# Fitting a helical minibinder to ribosomal protein S8

How do you grip a surface made of lysines, arginines, small polar residues and stretches of loop backbone, with a few leucines among them? Water already serves most of these groups well, and a binder has to repay the cost of displacing it. That is the problem posed by our site on archaeal 30S ribosomal protein S8.

Here is the target: MAQFDHLASMLNHIINSKRVRKHECQFRPSNKLLVKVLEIMKDGGYIEEVKQVKDSRGGAIGIKLGKLNFCKAIKPRFNVKKENFDKYVRRYLPSRNLGIIIVSTTKGLMTHEEAIEQNLGGRLLAFCY

And here is our 70-residue starting binder: SELNFGPAGRAIYERLQRKRERGEAASDAELAEFYRQIEREERELRARGEDAEALWDQFLIYQLEFRDPQ

Predicted structure:
């Protein structure tokens, strides 16, 4: 059975935890995709800390929540040319200067601003603000 | 676990998996080649009326693992 959409599940868990005023939460399973997305969110201040936790159930991610109003996975994962990010910034983010869209590119995962700077398009994975 | 790649994508996967097992990171050029092959396989799936969600999900995991084998 193929790995199901853990990214969507994790981001839903994060925002649900935020809505009940938790300062931290935990998600399982842990994998490199989830950790990389959280590290990008951490670089933007939306997540304060990411810690991988080993336990008897194979591993989890400990997440300390930061200044985050909303986050969600983007489905379908739209393929966006480098010149066309503006449409999706308007669709998903509250303004051009607030929030991030996380993009899968040939050079890995990065923010939409980093992708534009590197002259790359890619597939949209998630957003947060 | 079952691979979703077609024959050409699987060949790339197996080459990069051998590098990963040696602790050797894939280069940017190798990962770009893998990405472009997944784009080709997506087009083939869509031509048959199939979606490529599982294909891309699996690629995303391996792109990260091959870039940083630790």
């Amino acid at each position: 059975m193929a790995q199901f959409d853990h990214l969507a599940s994790m981001l839903n868990h994060i925002i649900n935890s935020k809505r009940v005023r938790k300062h931290e939460c935990q998600f399982r399973p842990s994998n490199k995709l989830l950790v990389k997305v959280l590290e990008i969110m951490k670089d933007g201040g939306y997540i304060e800390e990411v810690k991988q936790v080993k336990d008897s159930r194979g591993g989890a991610i400990g997440i300390k929540l930061g200044k985050l109003n909303f986050c969600k996975a983007i489905k379908p994962r739209f393929n966006v040319k480098k010149e066309n990010f503006d449409k999706y910034v308007r669709r998903y983010l509250p303004s051009r200067n607030l929030g991030i869209i996380i993009v899968s590119t040939t050079k890995g995962l990065m923010t939409h601003e980093e992708a534009i700077e590197q002259n790359l398009g890619g597939r949209l994975l998630a957003f947060c603000y | 676990s079952e691979l979703n790649f077609g024959p050409a994508g699987r060949a790339i996967y197996e080459r990069l998996q051998r590098k990963r097992e040696r602790g050797e990171a894939a280069s940017d050029a190798e990962l770009a080649e893998f990405y472009r092959q997944i784009e080709r396989e997506e087009r083939e799936l869509r031509a048959r009326g199939e979606d490529a969600e599982a294909l891309w999900d699996q690629f995303l995991i391996y792109q990260l693992e091959f870039r940083d084998p630790q």

Every structure and binding effect we discuss is a computed estimate, untested by experiment. Each round makes one or two replacements in the best design so far, which we call the parent, and only improvements are carried forward. Replacements are always in the binder.

## Round 1: Y35Q

What Y35Q does to predicted binding, relative to the parent, is reduce it. Tyr35, on the binder's second helix, rests against the target's Thr105 and Thr106, whereas glutamine only grazes Thr106. The ring probably supplies a broad surface that a slim amide cannot match.

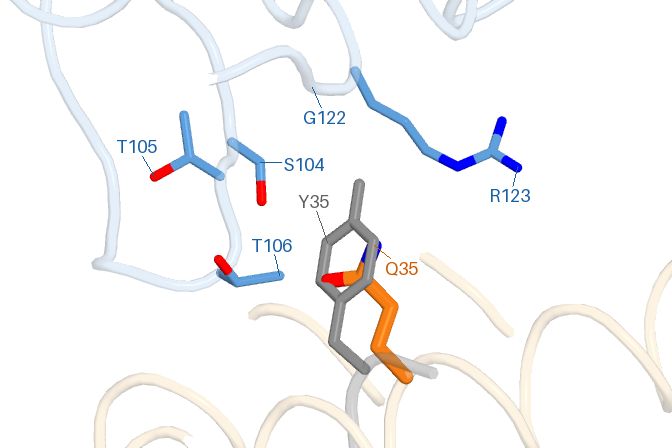
Y35Q, with the old side chain in gray, the new one in orange, and target residues Ser104, Thr105, Thr106, Gly122 and Arg123 in blue. In every panel, a dashed line is a polar contact in that particular model; the text counts only contacts that most of the models share.

## Round 2: L31P and I61E

With L31P and I61E, the binder is expected to bind less readily. Leu31 has no regular partner, and proline there just brushes target Thr106 while possibly straining helix 2. On helix 3, Ile61 packs against target Leu33, but glutamate only skims it and Asn31. Binder Leu60 picks up Leu33, while Asp68 loses its backbone hydrogen bond to target Lys32. Either replacement could be responsible.

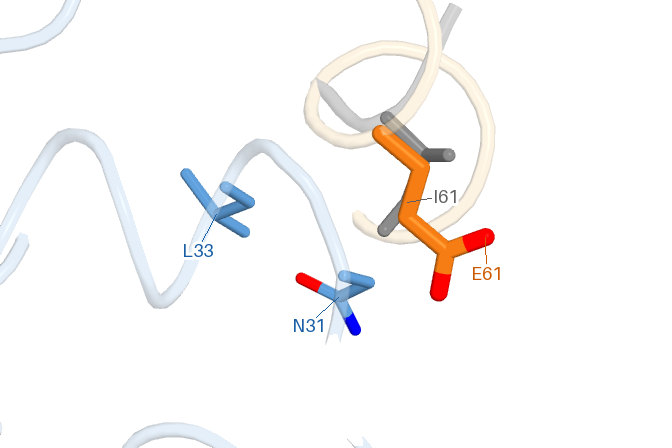
I61E beside the target's Asn31 and Leu33.

## Round 3: Y35L

What Y35L does, basically, is reduce predicted binding. Where tyrosine covers the two target threonines, the leucine variant cannot be placed reliably, so we have no new contacts to read. Hydrophobic character alone seems insufficient here.

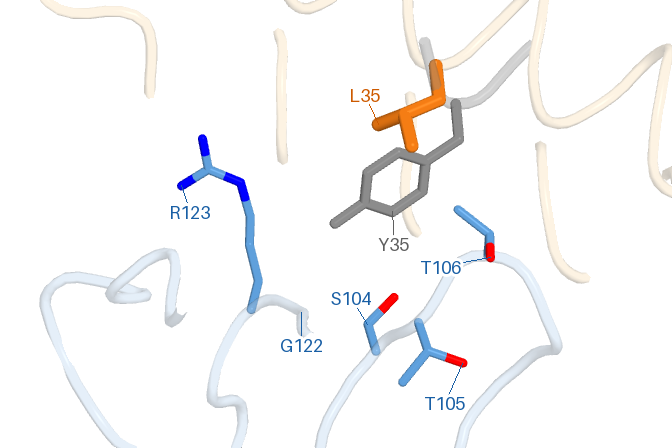
Y35L with target residues Thr105, Thr106 and Arg123.

## Round 4: Y35W

The modelled effect of Y35W is to improve binding. Tryptophan keeps the target's Thr105 and Thr106 and adds Ser104, Gly122 and Arg123. Its larger flat face appears to span these neighbouring segments. Elsewhere, binder Glu42 loses its salt bridge to Arg123 and Leu64 leaves target Lys36, while Glu53 escapes the like charge of target Asp5. Trp35 joins the parent.

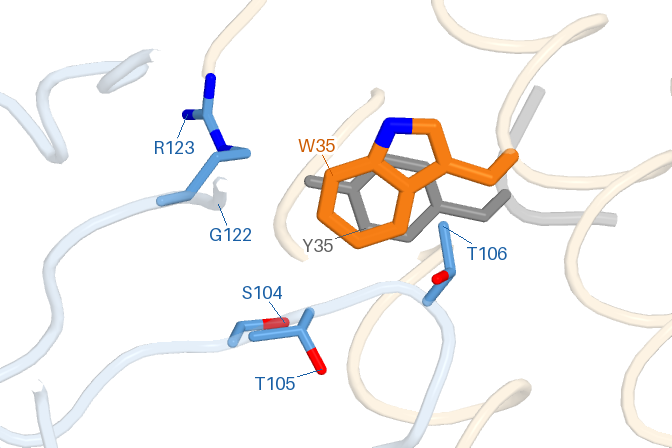
Y35W among the target's Ser104, Thr105, Thr106, Gly122 and Arg123.

## Round 5: Q63R

Make Q63R, and the binder is predicted to bind far less readily. Gln63, on helix 3, hydrogen-bonds to the backbone of target Thr105; with arginine, no dependable arrangement emerges. A longer, charged side chain may simply not fit where the neutral amide meets the loop.

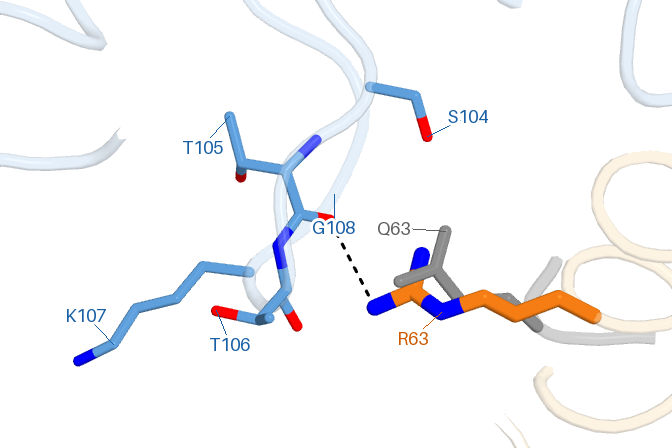
Q63R with the target stretch from Ser104 to Gly108.

## Round 6: E41D

E41D basically leaves computed binding as it was. Neither glutamate nor aspartate at this helix 2 position makes lasting contact with the target, so there is presumably little to lose by shortening it. We keep Glu41.

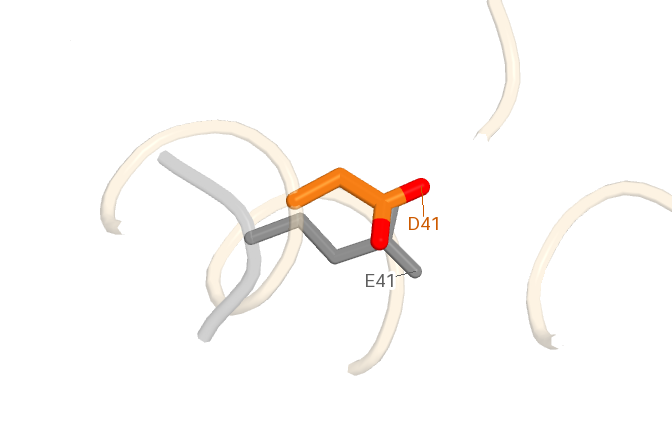
E41D, with no target residue near enough to draw.

## Round 7: R67K

What R67K does to predicted binding is essentially nothing. Arg67, at the end of helix 3, lies against target Lys107 and hydrogen-bonds to the Thr106 backbone. Lysine keeps the packing and bonds to the Lys107 backbone instead, while binder Gln63 picks up Thr106. It looks like an even trade, and Arg67 stays.

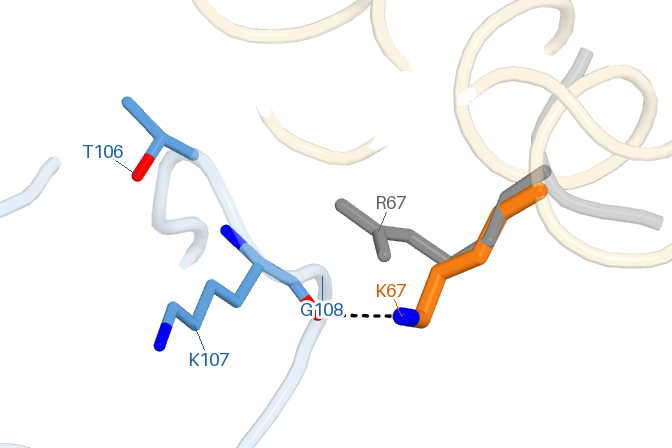
R67K next to the target's Thr106, Lys107 and Gly108.

## Round 8: E65F

Carrying E65F, the binder is expected to engage the target less readily. Glu65, on helix 3, both packs against target Lys32 and pairs with its charge; phenylalanine keeps only the packing. The missing salt bridge is a plausible cost, though binder Glu53 also switches partners, from target Lys75 to Arg123.

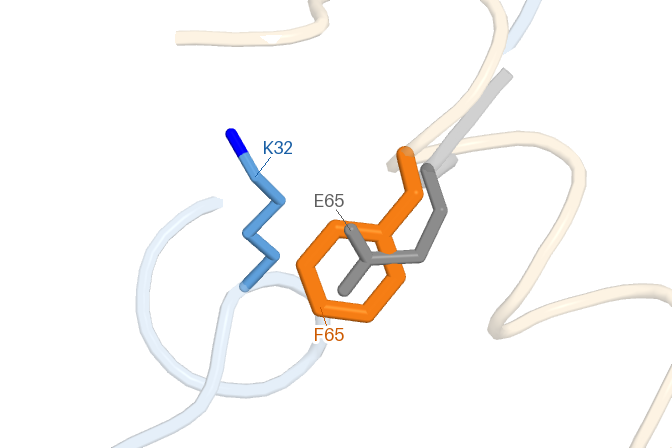
E65F beside the target's Lys32.

## Round 9: E53D

What E53D does is weaken modelled binding. On helix 3, aspartate retains glutamate's salt bridge with target Lys75 and adds packing against it, while binder Glu42 regains target Arg123. These contacts don't explain the loss; aspartate's lower preference for helices might contribute.

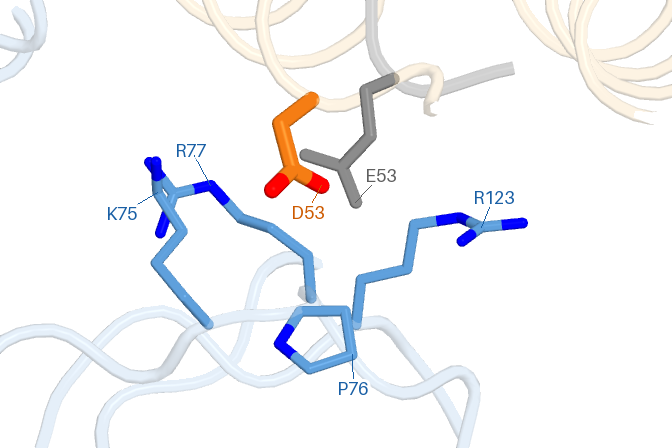
E53D with the target's Lys75, Pro76, Arg77 and Arg123.

## Round 10: W35Y and R67A

The joint effect of W35Y and R67A on predicted binding is to reduce it. Tyrosine hydrogen-bonds to the backbone of target Ser104 but gives up Gly122 and Arg123. Alanine loses arginine's hold on target Thr106 and Lys107. Round 4 suggests that the smaller ring costs something, but we cannot separate out alanine's share.

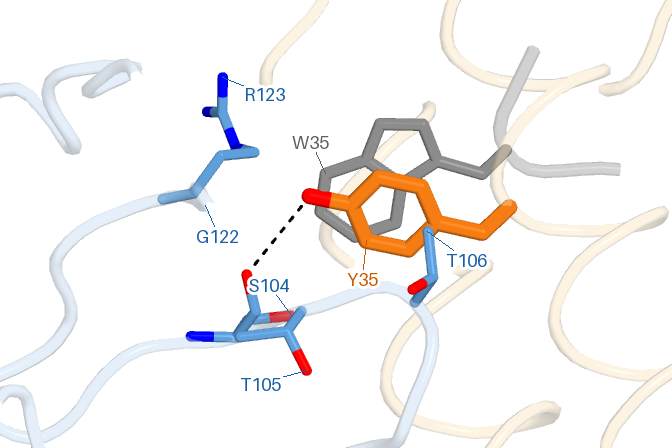
W35Y against target residues Ser104 to Thr106, Gly122 and Arg123.

## Round 11: Q63T and R67D

With Q63T and R67D, the modelled binder binds less readily. Threonine only grazes the target loop, losing glutamine's bond to Thr105, and aspartate leaves Thr106 and Lys107 for a salt bridge with target Lys36. Among other shifts, binder Phe59 and Leu60 gain packing, while Glu65 and Asp68 lose contacts with target Lys32. The gains apparently fail to cover the losses, though neither replacement can be singled out.

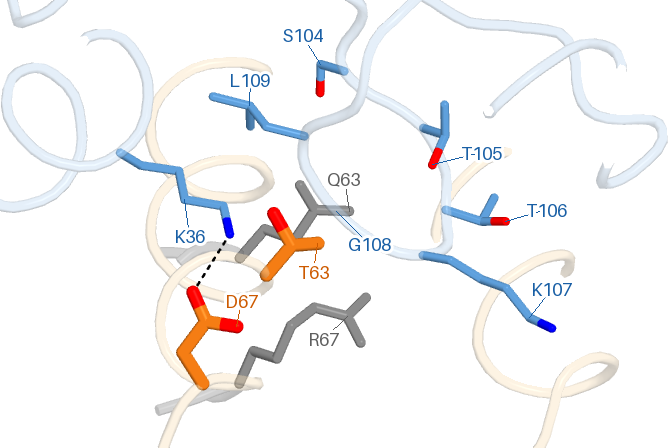
Q63T and R67D with the target's Lys36 and Ser104 through Leu109.

## Round 12: A32R and L60A

What A32R and L60A do, basically, is boost predicted binding. On helix 2, arginine settles against target Thr106, which alanine hardly reaches. On helix 3, position 60 touches the target only lightly before and after.

Binder Glu42 regains its salt bridge with target Arg123, and Glu53 trades target Lys75 for Pro76. However, binder Arg46 approaches the like charge of Arg123, and Leu64 and Asp68 each lose a contact. Perhaps the helices settle better overall. The credit belongs to the pair, and both enter the parent.

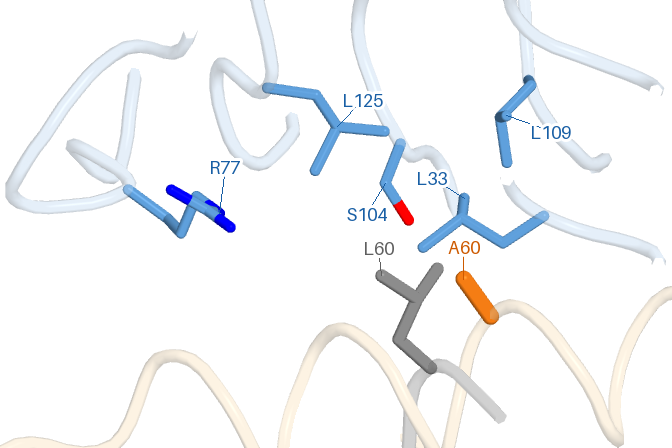
L60A amid the target's Leu33, Arg77, Ser104, Leu109 and Leu125.

## Round 13: Q63R and D68N

What Q63R and D68N do to computed binding is reduce it sharply. In this parent, Gln63 bonds to the backbone of both target Thr105 and Thr106, while Asp68, in the binder's tail, has no consistent partner. The variant has no trustworthy placement. Round 5 makes arginine the likelier cause.

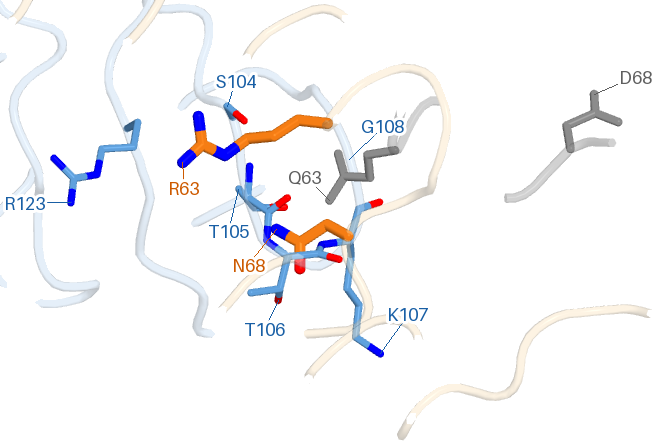
Q63R and D68N laid onto the earlier design's pose, with target Ser104 through Gly108 and Arg123.

## Round 14: F34W

Introduce F34W, and the binder is expected to bind much less readily. Neither ring at this helix 2 position engages the target steadily. Binder Gln63 shifts a backbone hydrogen bond from target Thr106 to Gly108, and Glu53 gains one to target Arg77. That hardly accounts for so large a loss; the added bulk may disturb the binder's own packing.

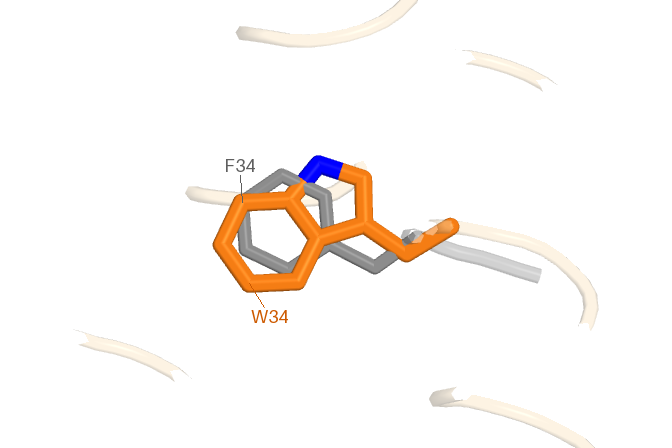
F34W, with no target residue within drawing distance.

## Round 15: Q63R

What Q63R does in this parent is greatly reduce predicted binding. Glutamine's two bonds to the target's Thr105 and Thr106 give way to an uncertain complex. So arginine can produce a large loss without the D68N that accompanies it in round 13.

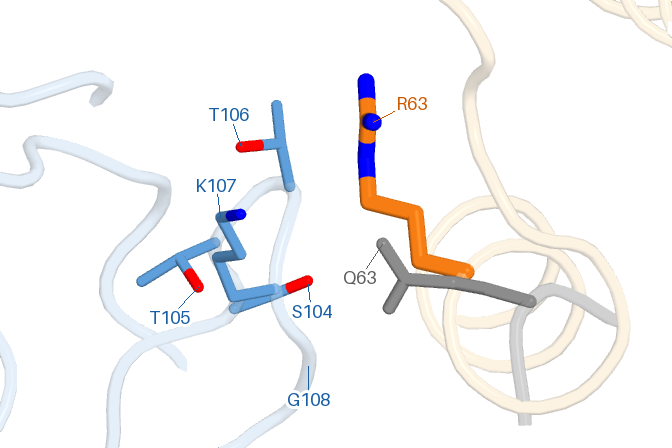
Q63R alongside target residues Ser104 through Gly108.

## Round 16: E53W

Relative to the parent, E53W improves modelled binding. Glu53 now lies against target Pro76 and Arg77, without its earlier salt bridge. Tryptophan keeps Arg77 and reaches Lys75, along with Gln3, Phe4 and Asp5 near the target's amino terminus. A broad ring can lie along the carbon stems of charged side chains, which may explain why it outdoes glutamate where the shorter aspartate falls behind. We carry Trp53 forward.

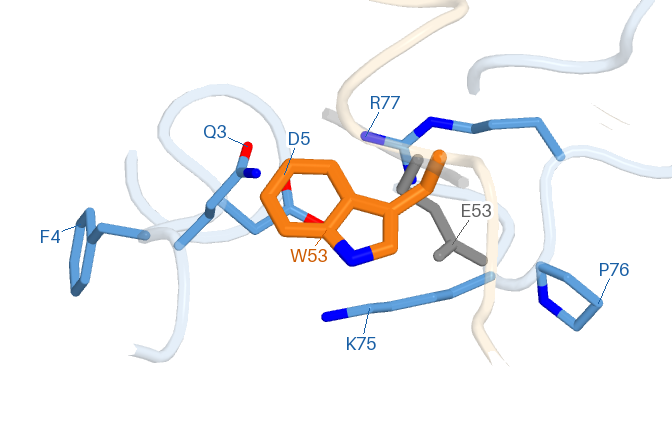
E53W among the target's Gln3, Phe4, Asp5 and Lys75 through Arg77.

## Round 17: Q63R

With Q63R added to the Trp53 parent, the binder is predicted to bind far less readily. Glutamine still holds the backbone of target Thr105 and Thr106, and the arginine variant again cannot be positioned with confidence. Extra packing elsewhere does not seem to compensate.

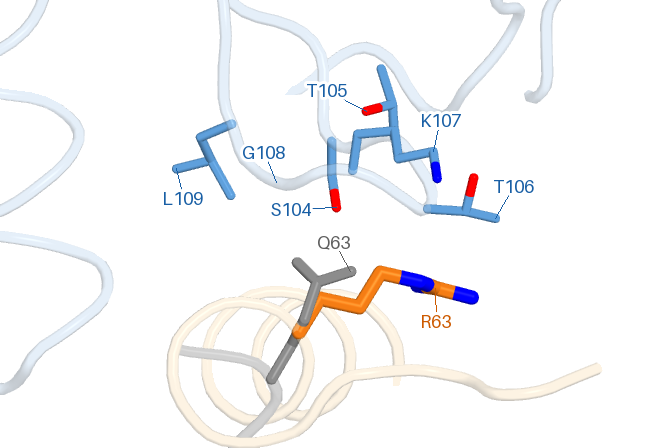
Q63R with target residues Ser104 through Leu109.

## Round 18: E65Y

What E65Y does, basically, is cut predicted binding steeply. Both side chains pack against target Lys32. Binder Gln63 loses its bond to target Thr106, although binder Arg20 is relieved of its closeness to Lys32. As with phenylalanine, removing a negative charge near that lysine may hurt, but this parent shows no salt bridge there, so the explanation is incomplete.

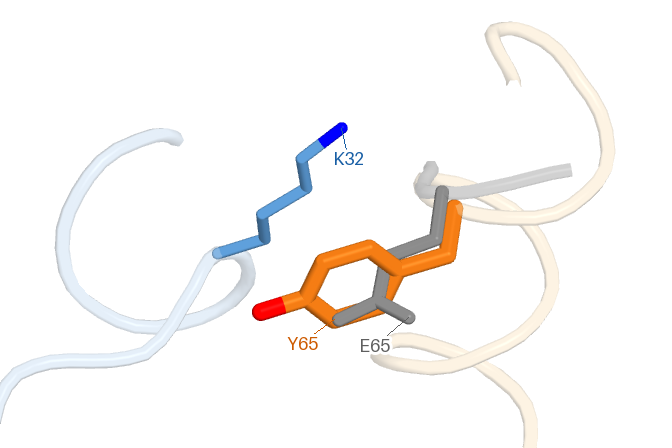
E65Y next to the target's Lys32.

## What this target wants

The best design combines Y35W, A32R, L60A and E53W. It is predicted to bind far better than the start, with a confidently modelled interface.

Its sequence is: SELNFGPAGRAIYERLQRKRERGEAASDAELREFWRQIEREERELRARGEDAWALWDQFAIYQLEFRDPQ

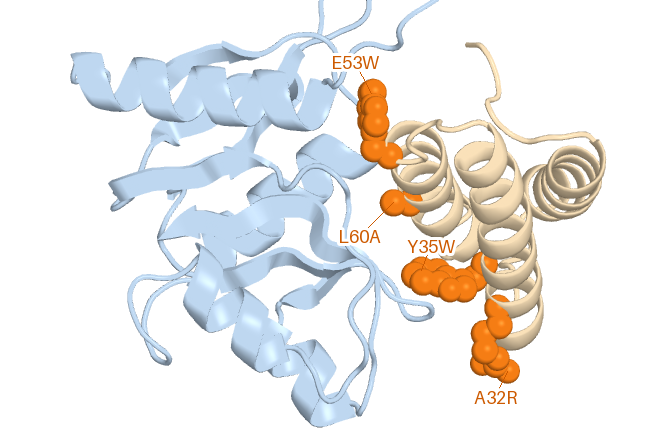
The whole final complex, with the target in pale blue, the binder in pale orange, and side chains that differ from the start as orange spheres.

The predictions favor broad aromatic faces at two binder positions: Trp35 across the target's Ser104 to Thr106, Gly122 and Arg123, and Trp53 between its amino terminus and Lys75 and Arg77. They favor a neutral amide at binder position 63 to meet the backbone of the threonine loop, and a long hydrogen-bond donor at 67, where arginine and lysine do about equally well. Binder Arg32 and Ala60 are supported only as a pair.

Around these, the binder's acidic Glu42, Asp57 and Glu65 face target Arg123, Arg77 and Lys32 respectively, and nonpolar Ile61 covers target Leu33. Binder Trp56 and Leu64 add packing, though, like Glu42 and Asp57, they are never varied.

The predictions argue most strongly against arginine at binder position 63, tryptophan at 34 and tyrosine at 65. They also disfavor phenylalanine at 65, glutamine or leucine at 35, aspartate at 53, and the pairs L31P with I61E and Q63T with R67D.